The target is putative GTP cyclohydrolase 1 type 2 from Eubacteriales.

Target sequence: MDLSNITQVKLEIYTPAEYIVVLRDSLTALGACKIGSYDHVISWQETKGCWRPLEDSNPFQGEKGSICTGEEVKLEVRCPVGLVSEAQKVIREIHPYEEPVINIIPLINDWFE

Starting antibody Fv, numbered sequentially along each chain: VH: QVQLQESGPGLVKPSETLSLTCTVSGFSMKKYVLHWVRQAPGKGLEWLGVIYPLGYPGYNTPFTSRLTISVDTSKNQFSLKLSSVTAADTAVYYCARSGDSVFDHWGQGTLVTVSS VL: EIVLTQSPDFQSVTPKEKVTITCRASQSVSSNLHWYQQKPDQSPKLLIKHASTLESGIPSRFSGSGSGTDFTLTINSLEAEDAATYYCQQLYLLPLTFGQGTKLEIK

Structure prediction before any mutation:
């Protein structure tokens, strides 16, 4: 499989709900979140997660050494491949977590045009 | 210990700019979301706007043309400027911190009166 | 904008009685609905977070329930110190909104 033919990715960003709008707006301003003639295009799902802060961490929530649980959303955004590095920087600047979960998933939509 | 403290003039003339500062301590401004909320005498709470870490602001729709929220992390402060004030802007102004979508810490509030 | 509508606006109540305050959201906020108590000349104080989680230090006579659009704050055995104005709040989506408030007075 040749990934050089990928023009778009899906970003999956796990975040507290209070960050949905600022992430939508900031990523749209960068040039992401665009589908055809529509911008500000995002979707999200409510989710539960868990994590354990290790001793060398600076957690936003939770105690070191204990498994923590929390509610957040999985925010899904379409992003041009060329913008992914800058999108990650923007997300990390806004996101409250020291190590936010950001999944970058290649899309093969262009292969069927 | 988490603390937020509002400061600024208590009296502002109509058509001028209301300017307030909130000084914070006991937490990193890089990790928390900061808000301005006001309450006119005898009325309910009204959200004005927010600033996310590193200076990403958001404003309530009625205030988008008049309101600026900014942050100075070197001084542990964030600020509110509201231009073209009228008597309707007379209120107690609170700064507050949100964590996990709730206001877990509030300043004591400062009354700003708009009067000739 | 998500409008939060509380009921009632005012209620005169007797100590030791059960008091119920409702908050209805104009669209779903999932469990992102929080309750505050405000006494005269004081800042708001967090009571209930995420619909039903009691904040540390808050008496167990306070409880919250609901999800989606319909939420309830309950004071199971009212005490005189509970005379205050109560607000619901959401930050599921900006703009952040509060309910209009429910004032409780002691008879």
């Amino acid at each position: 499989m040749d990934l050089s033919n990928i023009t778009q990715v899906k970003l999956e960003i796990y975040t507290p709900a209070e960050y949905i709008v600022v992430l939508r707006d900031s990523l749209t301003a960068l040039g992401a979140c665009k589908i055809g003639s529509y911008d500000h295009v995002i979707s999200w799902q409510e989710t539960k997660g868990c994590w354990r802060p290790l001793e060398d961490s600076n957690p936003f929530q939770g105690e070191k050494g204990s498994i923590c649980t929390g509610e957040e959303v999985k925010l899904e955004v379409r992003c041009p491949v060329g913008l992914v590095s800058e999108a990650q920087k923007v997300i990390r600047e806004i996101h409250p977590y020291e190590e936010p979960v950001i999944n970058i998933i290649p899309l093969i939509n262009d292969w069927f045009e | 210990q988490v603390q937020l403290q509002e400061s600024g003039p208590g009296l502002v003339k109509p058509s001028e700019t209301l300017s307030l500062t909130c000084t914070v301590s006991g937490f990193s401004m890089k990790k928390y979301v900061l808000h301005w909320v006001r309450q006119a005498p005898g009325k309910g709470l009204e959200w004005l706007g927010v600033i996310y870490p590193l200076g990403y602001p958001g404003y309530n729709t009625p205030f988008t043309s008049r309101l600026t929220i900014s942050v100075d992390t070197s001084k542990n402060q964030f600020s509110l400027k509201l231009s073209s004030v009228t008597a309707a802007d007379t209120a107690v102004y609170y700064c507050a911190r949100s964590g996990d979508s709730v206001f877990d810490h509030w300043g004591q509030g400062t009354l700003v009166t708009v009067s000739s | 904008e998500i409008v939060l509508t509380q009921s009632p606006d005012f209620q005169s109540v007797t100590p030791k009685e059960k008091v119920t305050i409702t908050c209805r959201a104009s669209q779903s906020v999932s469990s992102n609905l929080h309750w505050y108590q405000q006494k005269p000349d004081q800042s708001p104080k967090l009571l209930i977070k995420h619909a039903s989680t009691l904040e540390s230090g808050i008496p167990s006579r306070f409880s919250g329930s609901g999800s989606g659009t319909d939420f309830t704050l309950t004071i199971n055995s009212l005490e005189a110190e509970d005379a205050a104005t109560y607000y619901c709040q959401q930050l599921y989506l900006l703009p952040l909104t509060f309910g209009q408030g429910t004032k409780l007075e002691i008879k």

All structures and binding effects described here are inferred by computation, not observed in experiments.

Q: VH Ser101 hydrogen-bonds through its backbone to target Glu18, and VL Leu93 rests against target Ile20 and Trp44. What does VH S101K/VL L93G do?

A: Predicted affinity falls sharply, and the starting design remains the parent. No reliable pose emerges. Lysine may crowd the interface and glycine removes a hydrophobic side chain, so either could be responsible.

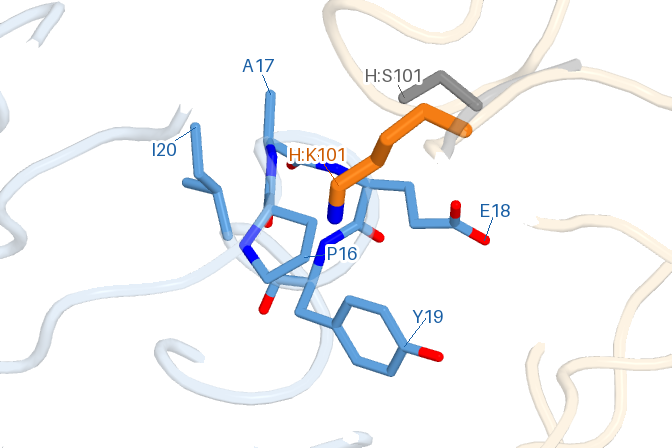
VH S101K is overlaid on the parent's pose near target residues Pro16 to Ile20, with the old side chain gray, the new orange and the target blue. Throughout, dashed lines are the polar contacts of just the one model drawn; a bond that most other predictions lack is treated as absent in the text.

Q: VH Lys31 only grazes target Asn58, Pro59 and Phe60. How does VH K31L/S101R fare, again altering the serine beside target Glu18?

A: It ranks far lower and cannot be placed with confidence. A long cation at VH 101 is common to both variants so far, suggesting that complementary charge cannot offset bulk there.

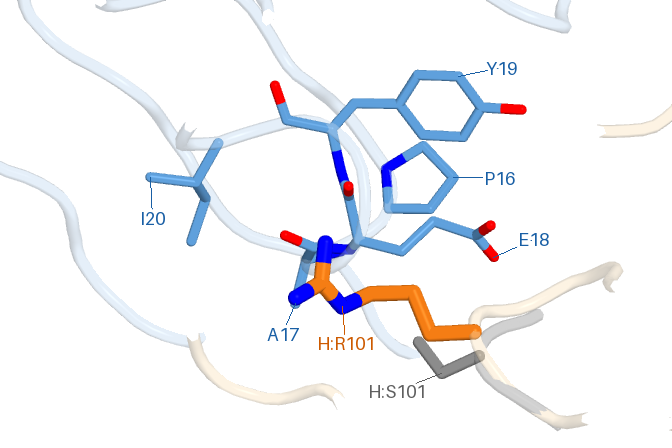
VH S101R is overlaid on the parent's pose beside target Glu18 and Tyr19.

Q: VH Gly58 has no persistent contact, while VH Asp100 brushes target Glu18 and Gln61. What follows from VH G58Y/D100Y?

A: The variant ranks higher and becomes the parent. VH Tyr58 meets target Val21. VH Tyr100 lies against target Pro16, Phe60, Gln61 and Tyr97, hydrogen-bonding to Tyr97 and, through its backbone, to Glu18. Both rings plausibly cover unused surface, and removing a negative charge near Glu18 may also help.

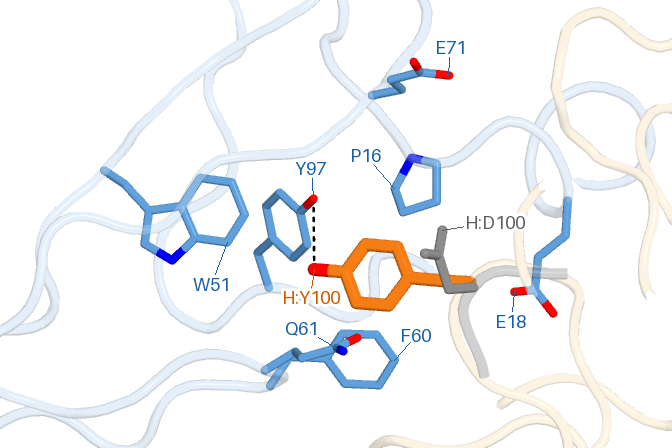
VH D100Y is shown among target Pro16, Glu18, Phe60, Gln61 and Tyr97.

Q: VH Tyr32 shares target Phe60 with the new VH Tyr100. What happens with VH Y32F/Y100W?

A: The rank is essentially unchanged, so the parent stays. VH Phe32 loses steady contact, while VH Trp100 retains the packing, reaches target Glu72 and hydrogen-bonds to Gln61 instead of Tyr97. Gains and losses may cancel.

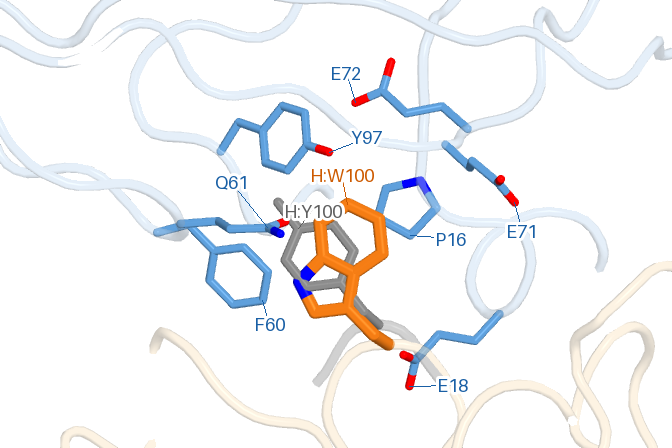
VH Y100W is shown with target Phe60, Gln61, Glu72 and Tyr97.

Q: VH Tyr58 covers target Val21, and VH Ser101 bonds to target Glu18. What about VH Y58A/S101D?

A: The pair is computed to be strongly unfavorable, with no dependable pose. Aspartate may repel Glu18 and alanine probably uncovers Val21, but their effects cannot be separated.

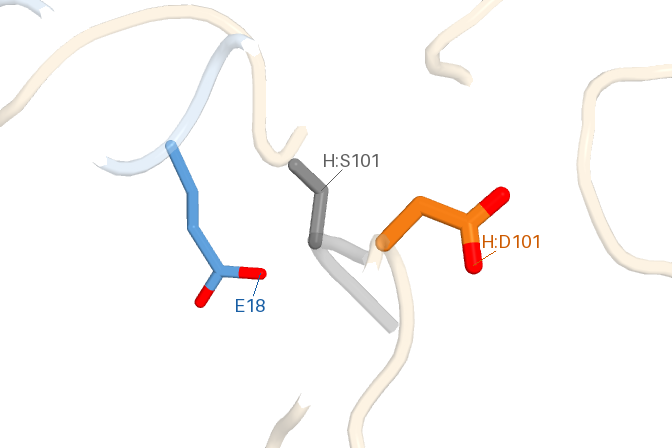
VH S101D is overlaid on the parent's pose next to target Glu18.

Q: VH Tyr52, in CDR-H2, hydrogen-bonds to the backbone of target Glu18 and nestles against Glu18, Tyr19 and Val22. How does VH Y52I compare?

A: It is far inferior by the score. This mutation alone leaves the pose uncertain, probably because isoleucine supplies neither the broad ring nor the hydroxyl.

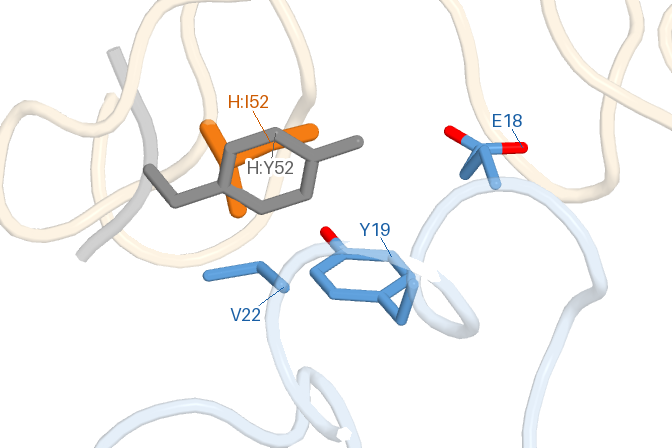
VH Y52I is shown with target Glu18, Tyr19 and Val22.

Q: What does VH Y52L/S101M do to the same tyrosine and serine, both partners of target Glu18?

A: Predicted affinity falls steeply, again without a trustworthy pose. Losing the tyrosine may suffice to explain this, so methionine's share is unknown.

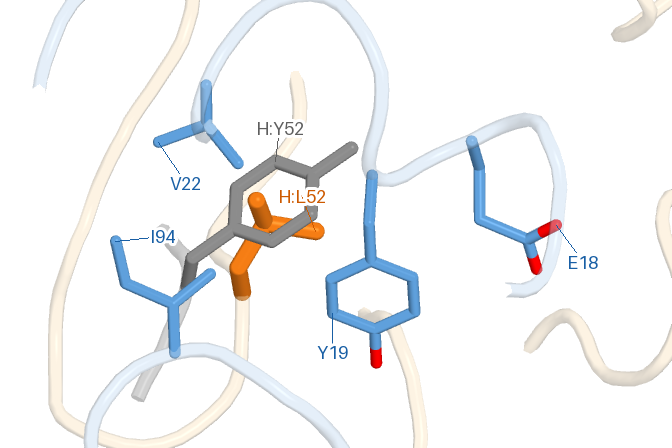
VH Y52L is shown with target Glu18, Tyr19, Val22 and Ile94.

Q: VH Tyr100 occupies the patch around target Phe60, and VL Ser30 hydrogen-bonds to target Glu46. Where does VH Y100I/VL S30Y rank?

A: It ranks far below the parent, and its placement is unresolved. Branched isoleucine may fit the patch poorly, or tyrosine may be too large beside Glu46.

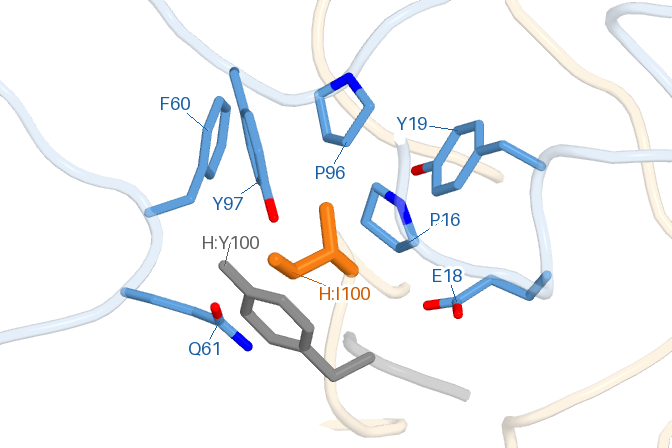
VH Y100I is shown near target Pro16, Phe60, Gln61 and Tyr97.

Q: VH Tyr100 and Ser101 both offer backbone hydrogen bonds to target Glu18. What is the effect of VH Y100D/S101T?

A: The variant ranks lower. Both bonds survive and VH Thr101 presses against Glu18, but VH Asp100 lacks the ring's packing. That loss is a likely cause, though threonine may contribute.

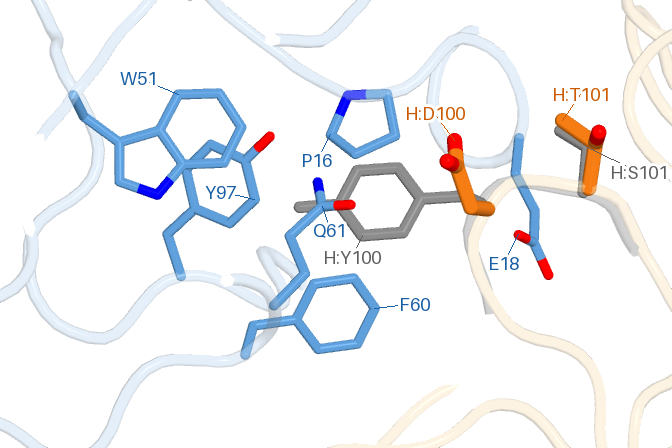
VH Y100D/S101T is shown with target Glu18, Phe60, Gln61 and Tyr97.

Q: VH Tyr100 spans target Pro16, Phe60, Gln61 and Tyr97. What does VH Y100H do alone?

A: Predicted affinity holds about level, and tyrosine is retained. Histidine keeps the backbone bond to target Glu18 and the packing against Phe60 and Gln61, suggesting that the Pro16 and Tyr97 contacts are dispensable.

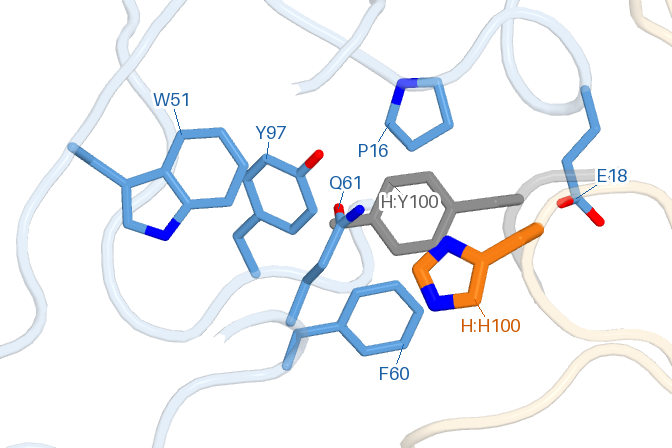
VH Y100H is shown beside target Glu18, Phe60 and Gln61.

Q: VH Val33 leans on target Tyr19, while VH Gly55 has no steady partner. How does VH V33P/G55K fare?

A: Predicted affinity rises, making this the parent. VH Pro33 still meets Tyr19, and VH Lys55 forms a salt bridge with target Glu93. Nearby, VH Tyr56 gains target Val90 as VH Leu54 leaves Glu93. The charge pair is a plausible explanation, but proline could also help by stiffening CDR-H1.

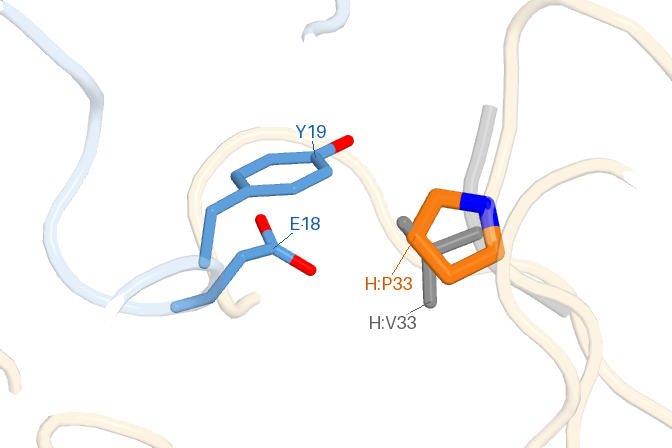
VH V33P is shown with target Glu18 and Tyr19.

Q: In this parent, VH Tyr32 only skims target Phe60, while VH Tyr100 contacts target Pro16, Glu18, Phe60 and Gln61. What comes of VH Y32W/Y100R?

A: It ranks about equally and is not carried forward. VH Trp32 settles against Phe60. VH Arg100 keeps the Glu18 bond and hydrogen-bonds to target Gln61, Tyr97 and the Glu71 backbone. Together they may compensate for the ring lost at VH 100.

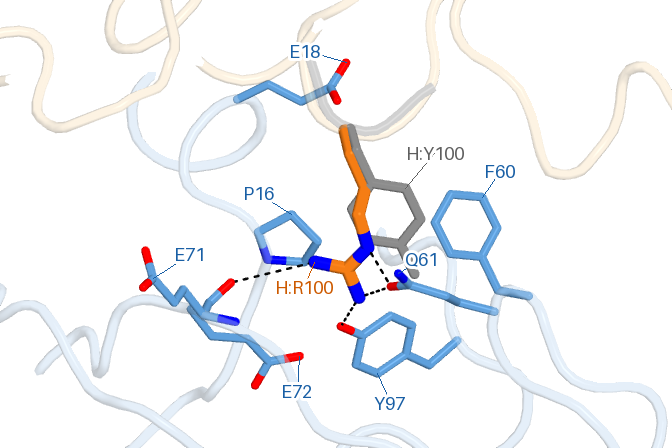
VH Y100R is shown with target Glu18, Gln61, Glu71 and Tyr97.

Q: VL Leu91, in CDR-L3, lies against target Glu18. What does VL L91M change?

A: The mutation is computed to be roughly neutral, so leucine stays. Methionine makes the same contact, as might be expected of a similar nonpolar side chain. VH Tyr100 trades its target Pro16 contact and its Glu18 and Gln61 bonds for a bond to the Phe60 backbone.

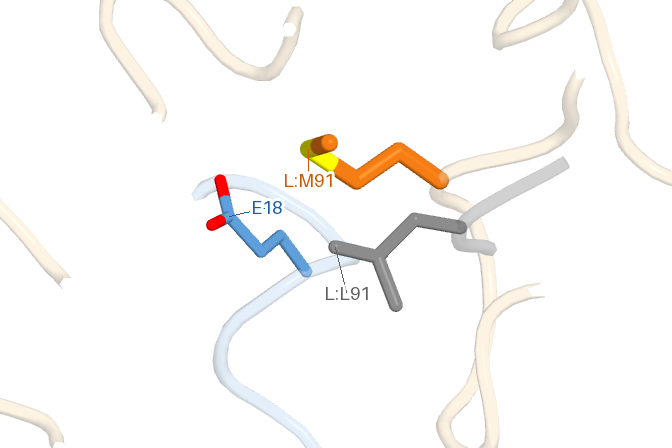
VL L91M is shown beside target Glu18.

Q: VH Lys31 lightly touches target Tyr19, Phe60 and Pro96, and VL Leu94 sits on target Val21. How does VH K31L/VL L94F compare?

A: It is inferior by the score. Both positions keep their partners, but VH Tyr56 loses target Ser26 and Val90, and VL Leu93 loses target Ile20. Meanwhile VH Tyr58 gains target Val22 and Asp25, and VH Tyr100 gains target Tyr97. The larger ring may shift the fit, though these mixed changes give no clear explanation.

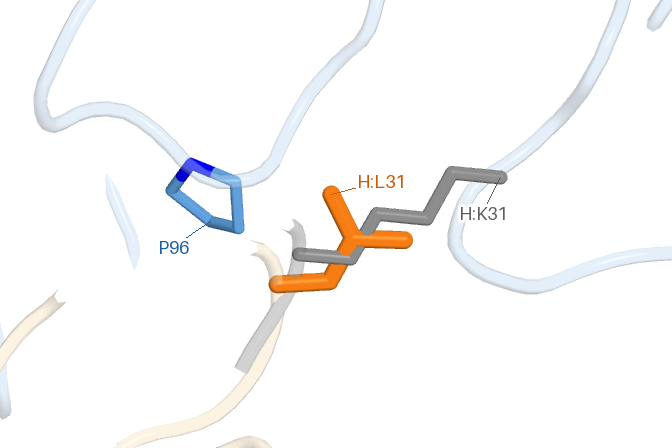
VH K31L is shown near target Pro96.

Q: VH Tyr100 lies against target Pro16, Phe60 and Gln61, and also hydrogen-bonds to Gln61. What happens when VH Y100F removes its hydroxyl?

A: Predicted affinity is about the same, and the parent keeps tyrosine. Phenylalanine preserves the packing and the backbone bond to target Glu18 but loses the Gln61 bond, suggesting that the hydroxyl adds little.

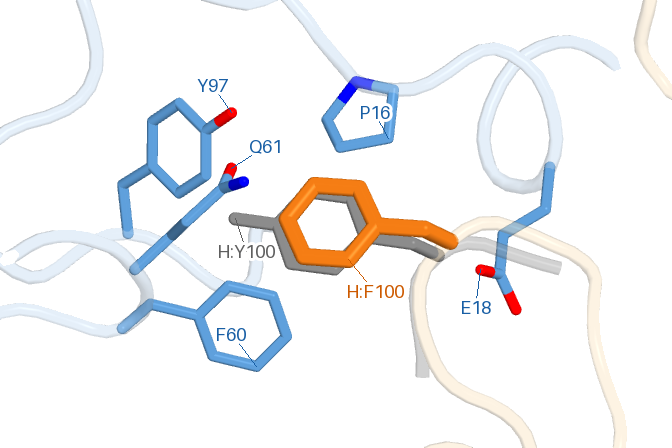
VH Y100F is shown among target Pro16, Glu18, Phe60, Gln61 and Tyr97.

Q: VH Pro53 makes only glancing contact with target Glu93 and Ile94. What results from VH P53G?

A: The variant is superior by the score and becomes the parent. Glycine scarcely reaches Glu93, so contacts do not explain the gain. A more flexible CDR-H2 may let neighboring residues settle better.

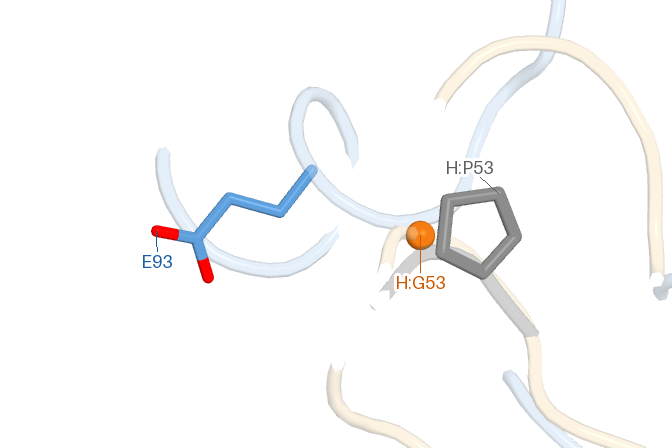
VH P53G is shown near target Glu93.

Q: VH Pro33 rests on target Tyr19, and VH Gly53 just brushes target Glu93. Where does VH P33Q/G53N rank?

A: It ranks lower. VH Gln33 hydrogen-bonds to Tyr19, while VH Asn53 lies against Glu93 and bonds to its backbone. Among other shifts, VH Ser98 loses its bond to target Glu18 and VH Tyr32 leaves target Phe60. The new polar contacts may not repay those losses and the cost of shedding water.

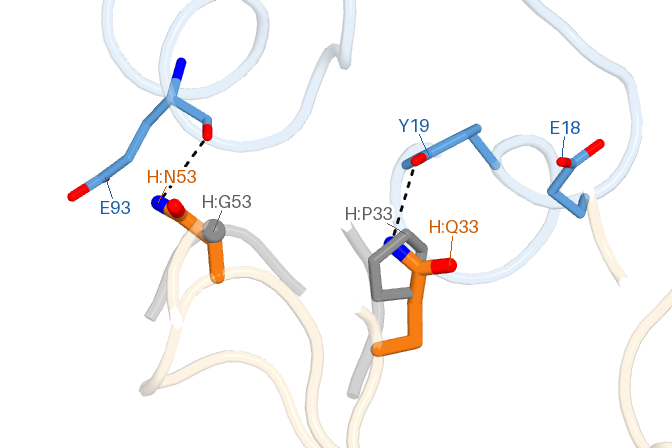
VH P33Q/G53N is shown with target Glu18, Tyr19 and Glu93.

Q: VL Tyr92, in CDR-L3, covers target Ala17 and hydrogen-bonds to target Trp44 and Glu46. What does VL Y92D do?

A: Predicted affinity falls. Aspartate loses both bonds and only grazes Ala17. It is probably too short, and its charge may be unwelcome near Glu46.

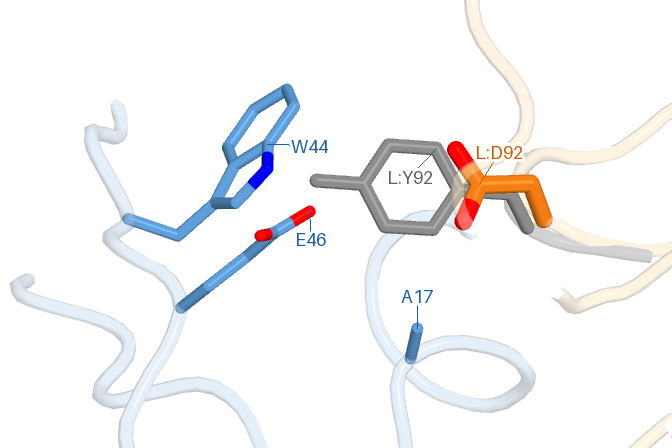
VL Y92D is shown with target Ala17, Trp44 and Glu46.

The best design overall carries VH V33P/P53G/G55K/G58Y/D100Y with VL unchanged, and it ranks far higher than the start.

Final sequence: VH: QVQLQESGPGLVKPSETLSLTCTVSGFSMKKYPLHWVRQAPGKGLEWLGVIYGLKYPYYNTPFTSRLTISVDTSKNQFSLKLSSVTAADTAVYYCARSGYSVFDHWGQGTLVTVSS VL: EIVLTQSPDFQSVTPKEKVTITCRASQSVSSNLHWYQQKPDQSPKLLIKHASTLESGIPSRFSGSGSGTDFTLTINSLEAEDAATYYCQQLYLLPLTFGQGTKLEIK

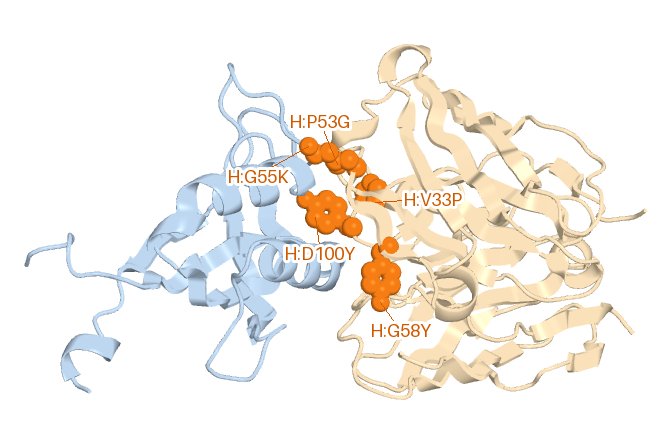
The final complex is shown with the target pale blue, the binder pale orange and the side chains that differ from the start as orange spheres.

The predictions favor a binder that surrounds target Glu18, with tyrosine at VH 52 and small serines at VH 98 and 101. VH 100 suits an aromatic ring against target Phe60 and Gln61, though arginine is comparable when paired with VH Trp32. Glycine is preferred at VH 53. A VH Lys55 salt bridge to target Glu93, VH Pro33 on target Tyr19 and VH Tyr58 on target Val21 all belong to favorable pairs, though none is tested alone. On VL, the favored arrangement keeps Tyr92 bonded to target Trp44 and Glu46, with aliphatic side chains at 91, 93 and 94.

The predictions argue against aliphatic replacements for VH Tyr52 and aspartate at VL 92. On the evidence of paired mutations only, they also discourage long or charged residues at VH 101, isoleucine or aspartate at VH 100, amides at VH 33 and 53, glycine at VL 93, and bulky rings at VL 30 and 94.